The target is a bacterial transferase hexapeptide family protein: MGVNCNFYKTKIGRFCSISSDVKLINGNHPSSKFVSTHPAFYSVMGQAGFSYTSEQLFKENLYYCEEKDVILNIGNDVWIGQAVMIMEGISIGDGAIIASGAIVTKNVEPYTIVGGVPAKEIKKRFSETQISFLLNEKWWEYSNEKLEENYYLFRDIDIFVKKRD

The starting minibinder is: GHHLFRSPRRERLRRLVADFLDEILERGAARDPARYRASMERLAYLFSRAIRNESIEELREAQREARRLLGDGDFSAEIAEAGERIVRAAQ

Computed backbone of the complex, before any changes:
Amino acid sequence: MGVNCNFYKTKIGRFCSISSDVKLINGNHPSSKFVSTHPAFYSVMGQAGFSYTSEQLFKENLYYCEEKDVILNIGNDVWIGQAVMIMEGISIGDGAIIASGAIVTKNVEPYTIVGGVPAKEIKKRFSETQISFLLNEKWWEYSNEKLEENYYLFRDIDIFVKKRD
Amino acid sequence: GHHLFRSPRRERLRRLVADFLDEILERGAARDPARYRASMERLAYLFSRAIRNESIEELREAQREARRLLGDGDFSAEIAEAGERIVRAAQ
């Protein structure tokens, strides 16, 4: 992960490449409402190691999954370029690529390249059949041994899908 | 733990807000990219609150702030028009 990234309650899968200055856009800073910005006065989550309140007073996030306490979901094998901004409450699908400087306001489908302001689909990385194969195979769940034995198959999608059959 | 069923109304509001933001960014961001990037934290906060609370009043407040932060000349009217479309659709 690059420097100056701002993530909060974000699930990040395996094998992601995240560049510098990537930001979750939640606007969720108490500086204009609370007398003090010290979390002891508004949070029970213990960011300061203690809290004066028994009630979480700063709860203005839109969640991807409230049950799992996840505001932003980033899948596996995701590449995020420099200075990308991502709205809260969405998911970035497995194998997605987000071009540098993009502002992402909607879910990104698996194996989709998006870019621009606002982020728009540029293309899919692979055919629908190849994407389906990858999502079912879930190679990011391979053991380290299996990855080491099969790393050479990763150089070309056509080789990967044929040799794994 | 608390189980919350995802609200169909929140999902609809999320889509409407995303479409609105996409529209104003697409038409306006090339004019002043730094201004649009700087405004996104404030706008994300306001729109997220409106979606979370399923509140038309907060949605109107958010779209008014988008107009204030990003409006310039004729584009101010375009933001207002786009904002009214999503407010009508949310009702």

Every complex described here is a model, and every binding outcome is predicted from it rather than measured.

## Step 1: Positions 22 and 25

What does Asp22→Asn + Leu25→Val do to the binder's first helix? Asp22 hydrogen-bonds to target Thr105, forms a salt bridge with Lys106 and touches Pro118, while Leu25 rests on target Ile103, Val117 and Pro118.

Computed binding goes down sharply, and the starting design remains the incumbent, the best so far. The variant has no reliably modelled position on the target. Losing a charge and shortening a hydrophobic side chain could both hurt, but this step cannot separate them.

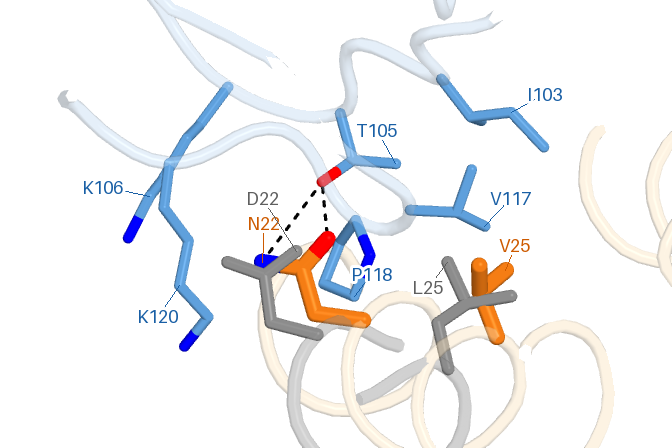
Asp22→Asn + Leu25→Val near target Ile103, Thr105, Lys106 and Pro118, with old side chains gray, new ones orange and target residues blue. These views use one predicted model apiece and draw its polar contacts as dashes; the description keeps to bonds found in a majority of the models.

## Step 2: Position 14

Arg14, in the binder's first helix, touches target Leu62 and hydrogen-bonds to the backbone of Tyr63. How does Arg14→His fare?

It scores below the incumbent, and its placement is too uncertain to read. Histidine, shorter and mostly neutral, may lack the reach to bond to the target's backbone.

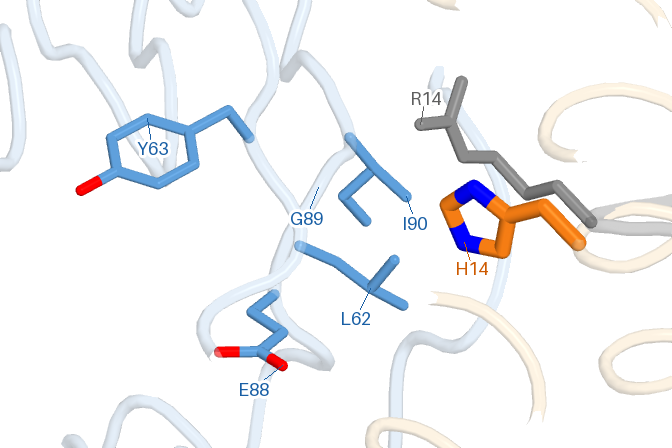
Arg14→His with target Leu62, Tyr63 and Glu88.

## Step 3: Position 18

What follows from Ala18→Lys, one turn along the helix, where the binder's alanine lies against target Lys106?

Computed binding goes far down, and the edit is dropped. No dependable bound arrangement emerges, but a long positive side chain beside a target lysine plausibly brings both crowding and repulsion.

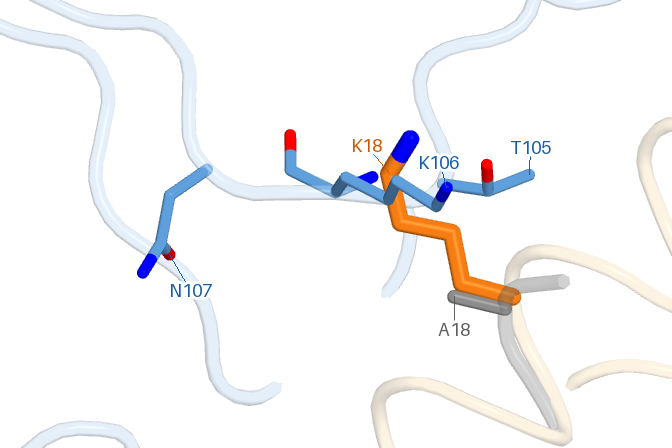
Ala18→Lys, overlaid on the incumbent's pose, with target Thr105, Lys106 and Asn107.

## Step 4: Position 45

On the binder's second helix, Tyr45 lies against target Gly27 and hydrogen-bonds to Lys33. What happens with Tyr45→Met?

The variant scores about level with the incumbent, which stays. Met45 touches target Gly27 and His29, and binder Arg14 picks up target Gly89. The lost hydrogen bond may matter little, or the new packing may offset it.

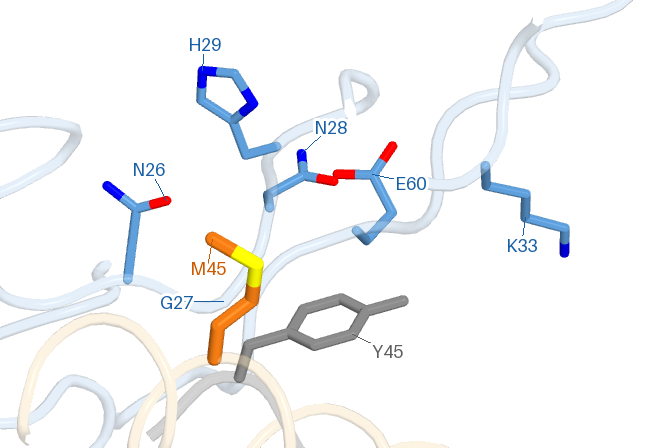
Tyr45→Met beside target Gly27, His29 and Lys33.

## Step 5: Position 22

Binder Asp22 engages target Thr105, Lys106 and Pro118. What does Asp22→Glu, the same charge on a longer arm, do?

Computed binding goes down, so aspartate stays. Glu22 forms salt bridges with target Lys106 and Lys120 but loses the Thr105 hydrogen bond, and binder Asp19 loses its own bridge to Lys106. The site seems to care about geometry as well as charge.

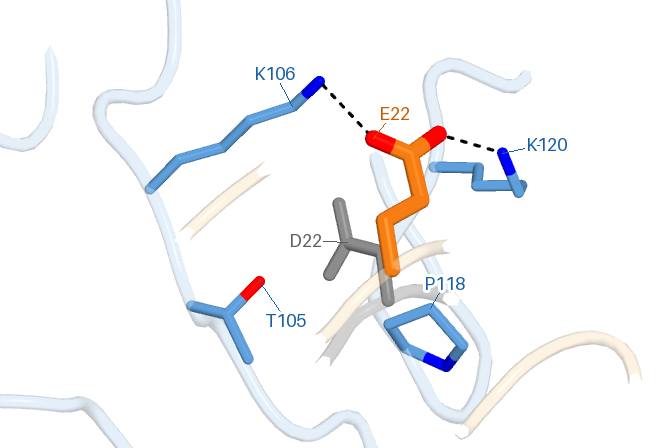
Asp22→Glu among target Thr105, Lys106, Pro118 and Lys120.

## Step 6: Positions 22 and 48

How does the binder respond to Asp22→Lys + Ser48→Lys? Asp22 pairs with target Lys106, and Ser48, on the second helix, hydrogen-bonds to target Glu88.

The pair scores below the incumbent and yields no trustworthy placement. Lys22 may be repelled by target Lys106, and Lys48 may be too bulky, but neither edit can be singled out.

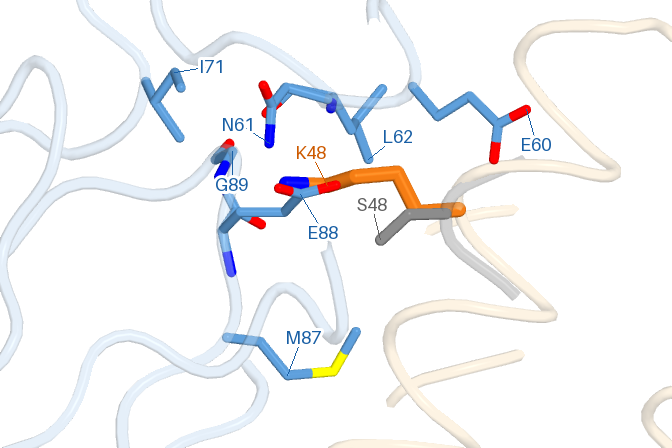
Ser48→Lys, overlaid on the incumbent's pose, near target Leu62, Met87 and Glu88.

## Step 7: Position 40

Met40, on the binder's second helix, sits against target Ile25 and Ile103. What comes of Met40→Phe?

Computed binding goes up, and this variant becomes the incumbent. Phe40 touches the same isoleucines; binder Ala18 gains contact with target Thr105, while binder Glu41 stops packing against target Lys23. A broad, rigid ring probably covers this hydrophobic patch better than flexible methionine.

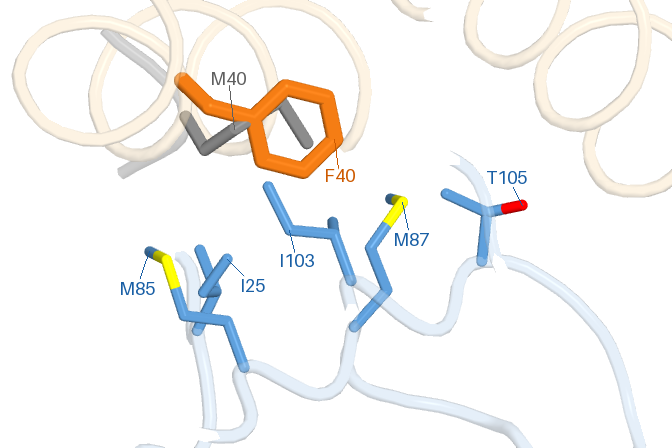
Met40→Phe with target Ile25, Met85, Met87 and Ile103.

## Step 8: Position 39

Next door, binder Ser39 makes no lasting contact with the target. What should we expect from Ser39→Ala?

It scores far above the incumbent and replaces it. Ala39 has no steady target contact either, but the binder shifts. Its Arg14 trades the bond to target Tyr63 for a salt bridge with Glu88, its Val17 replaces Leu21 against target Met87, and its Phe40 exchanges target Ile25 for Met85. Alanine favors helices more than serine does, so the gain may come indirectly, through a steadier second helix.

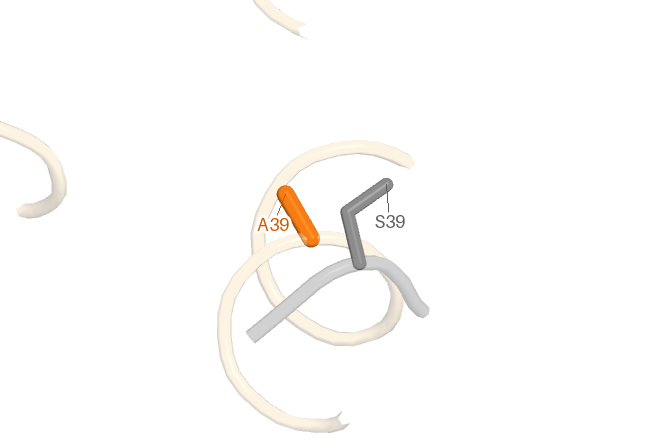
Ser39→Ala, with no target residue near enough to draw.

## Step 9: Positions 11 and 15

What about Glu11→Arg + Arg15→Glu, which swaps charges between two first-helix residues that have no steady target contact?

Computed binding goes up, and both edits join the incumbent. Neither new residue engages the target. Binder Phe5 now meets target Gly89, and binder Arg14 gives up its Glu88 salt bridge to pack against target Met87 and bond to its backbone. Binder Ser48 also loses its bond to Glu88. The swap may reposition nearby Arg14, though the contacts give no clear explanation.

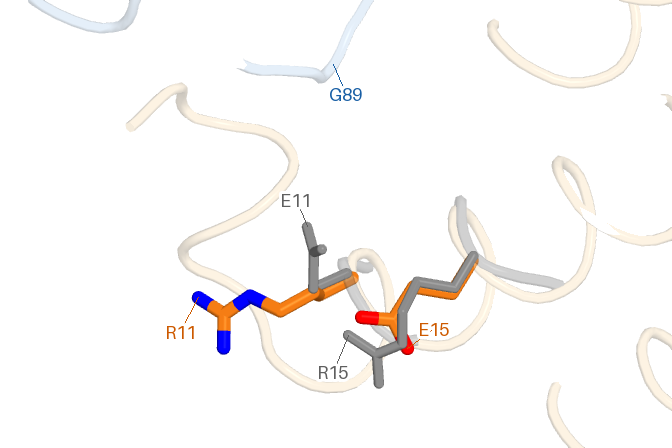
Glu11→Arg + Arg15→Glu with target Gly89.

## Step 10: Position 37

Arg37, on the binder's second helix, hydrogen-bonds to the backbone of target Ala83 and Gly101 and leans on Met85. Where does Arg37→Glu take us?

It scores far below the incumbent. Glu37 touches target Ile103 and Val117 but makes neither backbone bond, and binder Arg14 loses its hold on target Met87 and Thr105. The likely reason is that glutamate cannot donate hydrogen bonds to backbone carbonyls as arginine does.

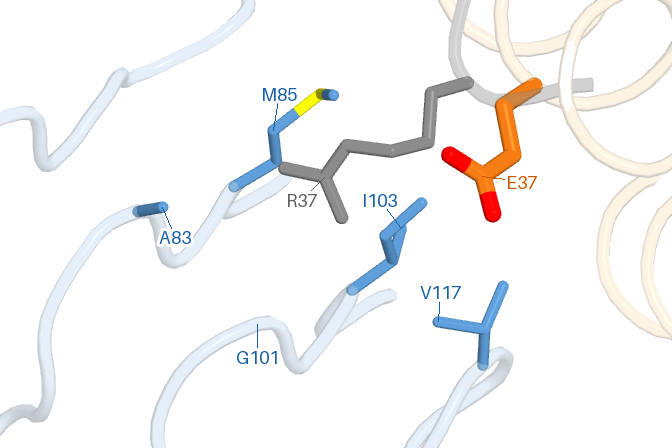
Arg37→Glu near target Ala83, Gly101, Ile103 and Val117.

## Step 11: Position 4

In the binder's opening loop, Leu4 touches target Gly89. What is the effect of Leu4→Phe?

Computed binding is essentially unchanged, and leucine stays. The ring spreads over target Val70 through Asn73 and Gly89 through Ser91. Wider contact need not help, perhaps because pinning down a flexible loop has its own cost.

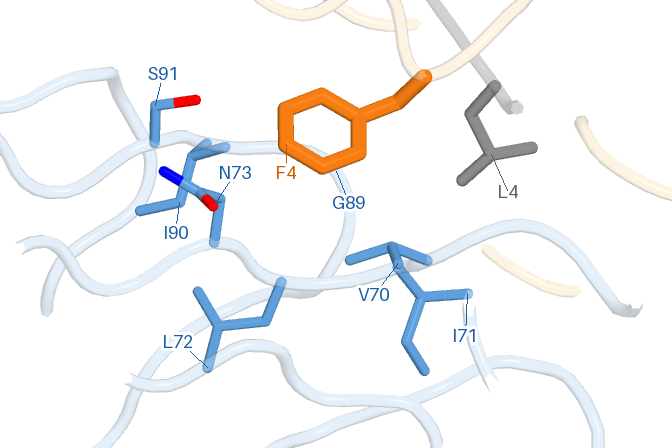
Leu4→Phe beside target Val70 through Asn73 and Gly89 through Ser91.

## Step 12: Position 37

Suppose binder Arg37, with its bonds to the backbone of target Ala83 and Gly101, turns hydrophobic. How does Arg37→Leu do?

Computed binding goes down steeply, so arginine stays. Leu37 only grazes target Met85 and Ile103, and the binder shifts. Since acidic and neutral replacements both fall far short, the lost backbone bonds look like the common cause.

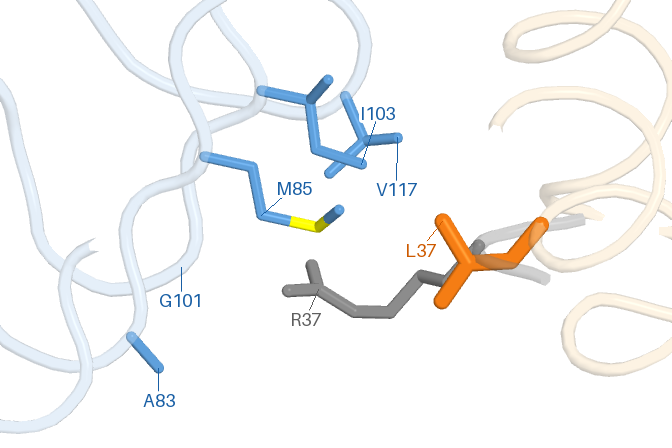
Arg37→Leu with target Ala83, Met85, Gly101 and Ile103.

## Step 13: Position 44

Ala44, on the binder's second helix, nestles against the target's strand residues Ile25 and Met87. What does Ala44→Ile bring?

It scores below the incumbent. Ile44 touches the same partners, but binder Phe40 loses target Met85 and Thr105, and binder Arg14 loses its bond to Met87. The branched side chain probably takes up room its neighbors need to sit close.

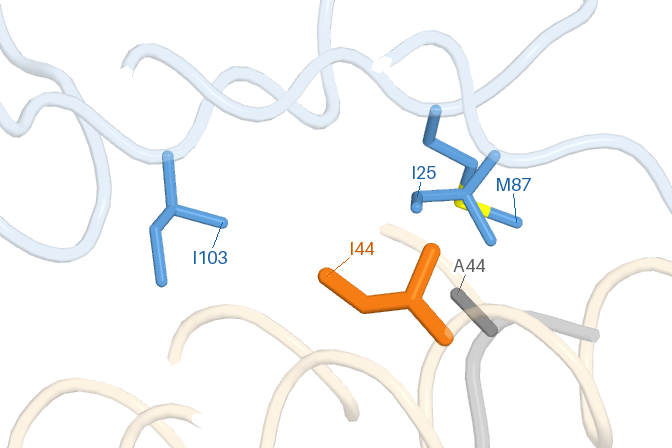
Ala44→Ile near target Ile25, Met87 and Ile103.

## Step 14: Position 5

What happens with Phe5→Leu in the binder's opening loop, where the ring rests on target Gly89?

Computed binding holds about steady, and the incumbent is retained. Leu5 has no persistent target contact, which suggests that the ring's contact contributes little.

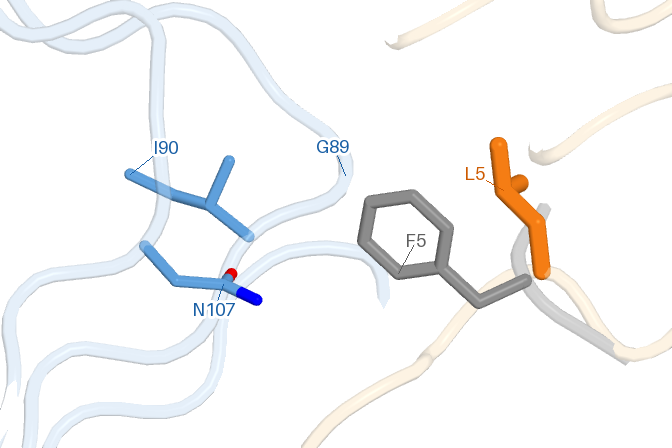
Phe5→Leu with target Gly89, Ile90 and Asn107.

## Step 15: Positions 45 and 48

Binder Tyr45 now lies along target Gly27, His29 and Pro30, and binder Ser48 touches target Glu88. How does Tyr45→Leu + Ser48→Asn compare?

It scores far below the incumbent. The binder shifts, with Leu45 on target Ile25 and Asn48 on target Leu62. Leaving the Gly27 loop may matter, since the tolerated Met45 still reached it, but either edit could be responsible.

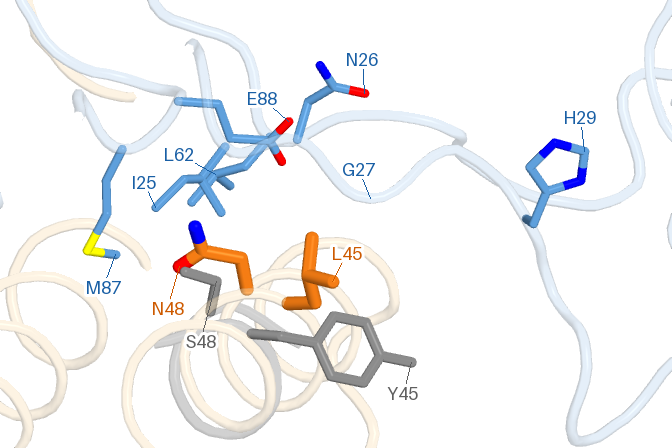
Tyr45→Leu + Ser48→Asn among target Ile25, Gly27, His29, Leu62 and Glu88.

## Step 16: Positions 5 and 40

What results from Phe5→Leu + Phe40→Ile? Binder Phe5 touches target Gly89, while Phe40 covers target Met85, Ile103 and Thr105.

Computed binding goes down a long way, and neither edit is kept. Leu5 has no steady contact, Ile40 merely brushes target Ile25, Met85 and Ile103, and the binder moves. Because Phe5→Leu alone changes little, Ile40 is the likely cause: it is hydrophobic but lacks the reach of phenylalanine or methionine.

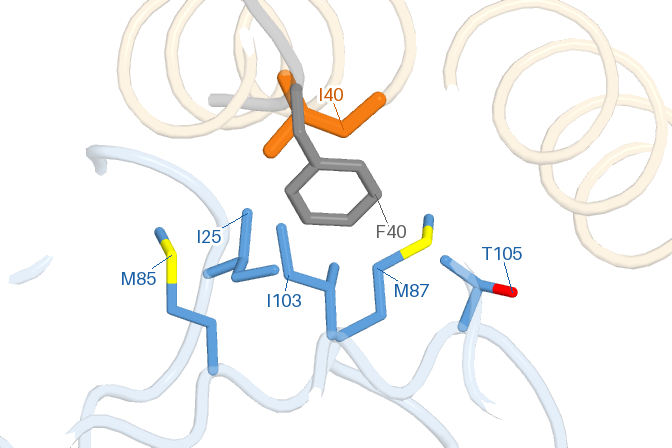
Phe40→Ile with target Ile25, Met85, Ile103 and Thr105.

## Step 17: Position 22

Binder Asp22 still bonds to target Thr105, pairs with Lys106 and touches Pro118. What does Asp22→Ser do?

The variant scores below the incumbent. Ser22 keeps the Thr105 bond and the Pro118 contact but loses the salt bridge, and binder Arg14 loses its backbone bonds to target Met87 and Glu88. Taken with the glutamate result, this suggests that the site prefers a side chain both short and negative.

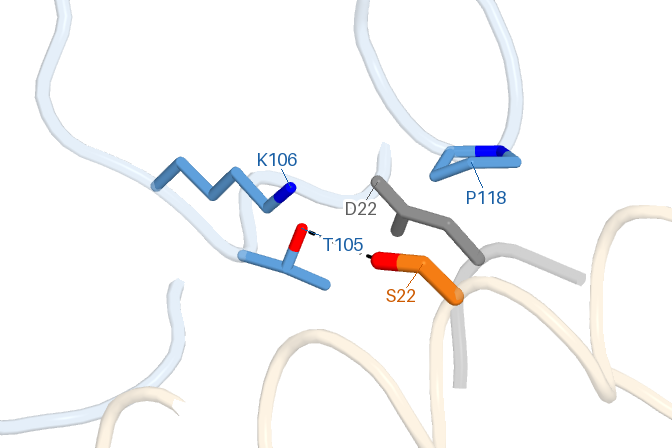
Asp22→Ser beside target Thr105, Lys106 and Pro118.

## What the target wants

The best design carries Met40→Phe, Ser39→Ala and Glu11→Arg + Arg15→Glu. Its computed binding is far above that of the start, and its interface is confidently modelled.

Its sequence is: GHHLFRSPRRRRLRELVADFLDEILERGAARDPARYRAAFERLAYLFSRAIRNESIEELREAQREARRLLGDGDFSAEIAEAGERIVRAAQ

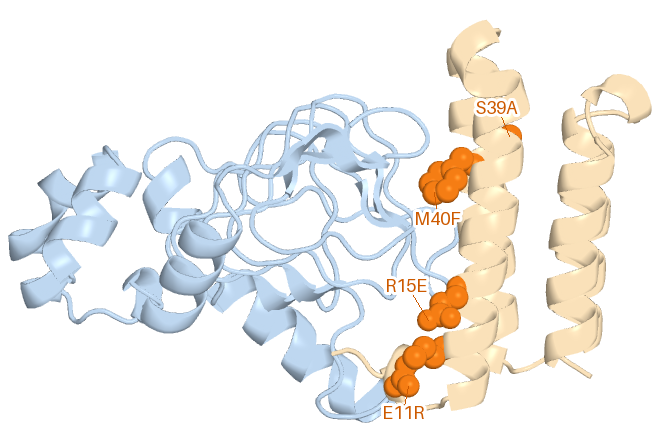
The final complex, with the target pale blue, the binder pale orange and side chains that differ from the start as orange spheres.

The predictions favor two helices that cover the target's hydrophobic Ile25, Met85, Met87 and Ile103, with polar anchors around them. On the binder's first helix, they favor arginine at 14 to reach the target's backbone, a small residue at 18, and aspartate at 22 for target Thr105 and Lys106. Binder Leu25 adds hydrophobic packing, though no step isolates its contribution.

On the second helix, they favor arginine at 37 for the backbone of target Ala83 and Gly101, helix-forming alanine at 39, phenylalanine at 40 and alanine at 44. Position 45 appears to suit a side chain that reaches the target's Gly27 loop. Away from direct contact, binder Arg11 and Glu15 help as a pair, while the single edits at loop positions 4 and 5 make little difference.

The predictions argue against removing either anchoring arginine, placing lysine beside target Lys106, changing the length or charge of binder Asp22, adding bulk at 44, or putting a shorter, branched side chain at 40.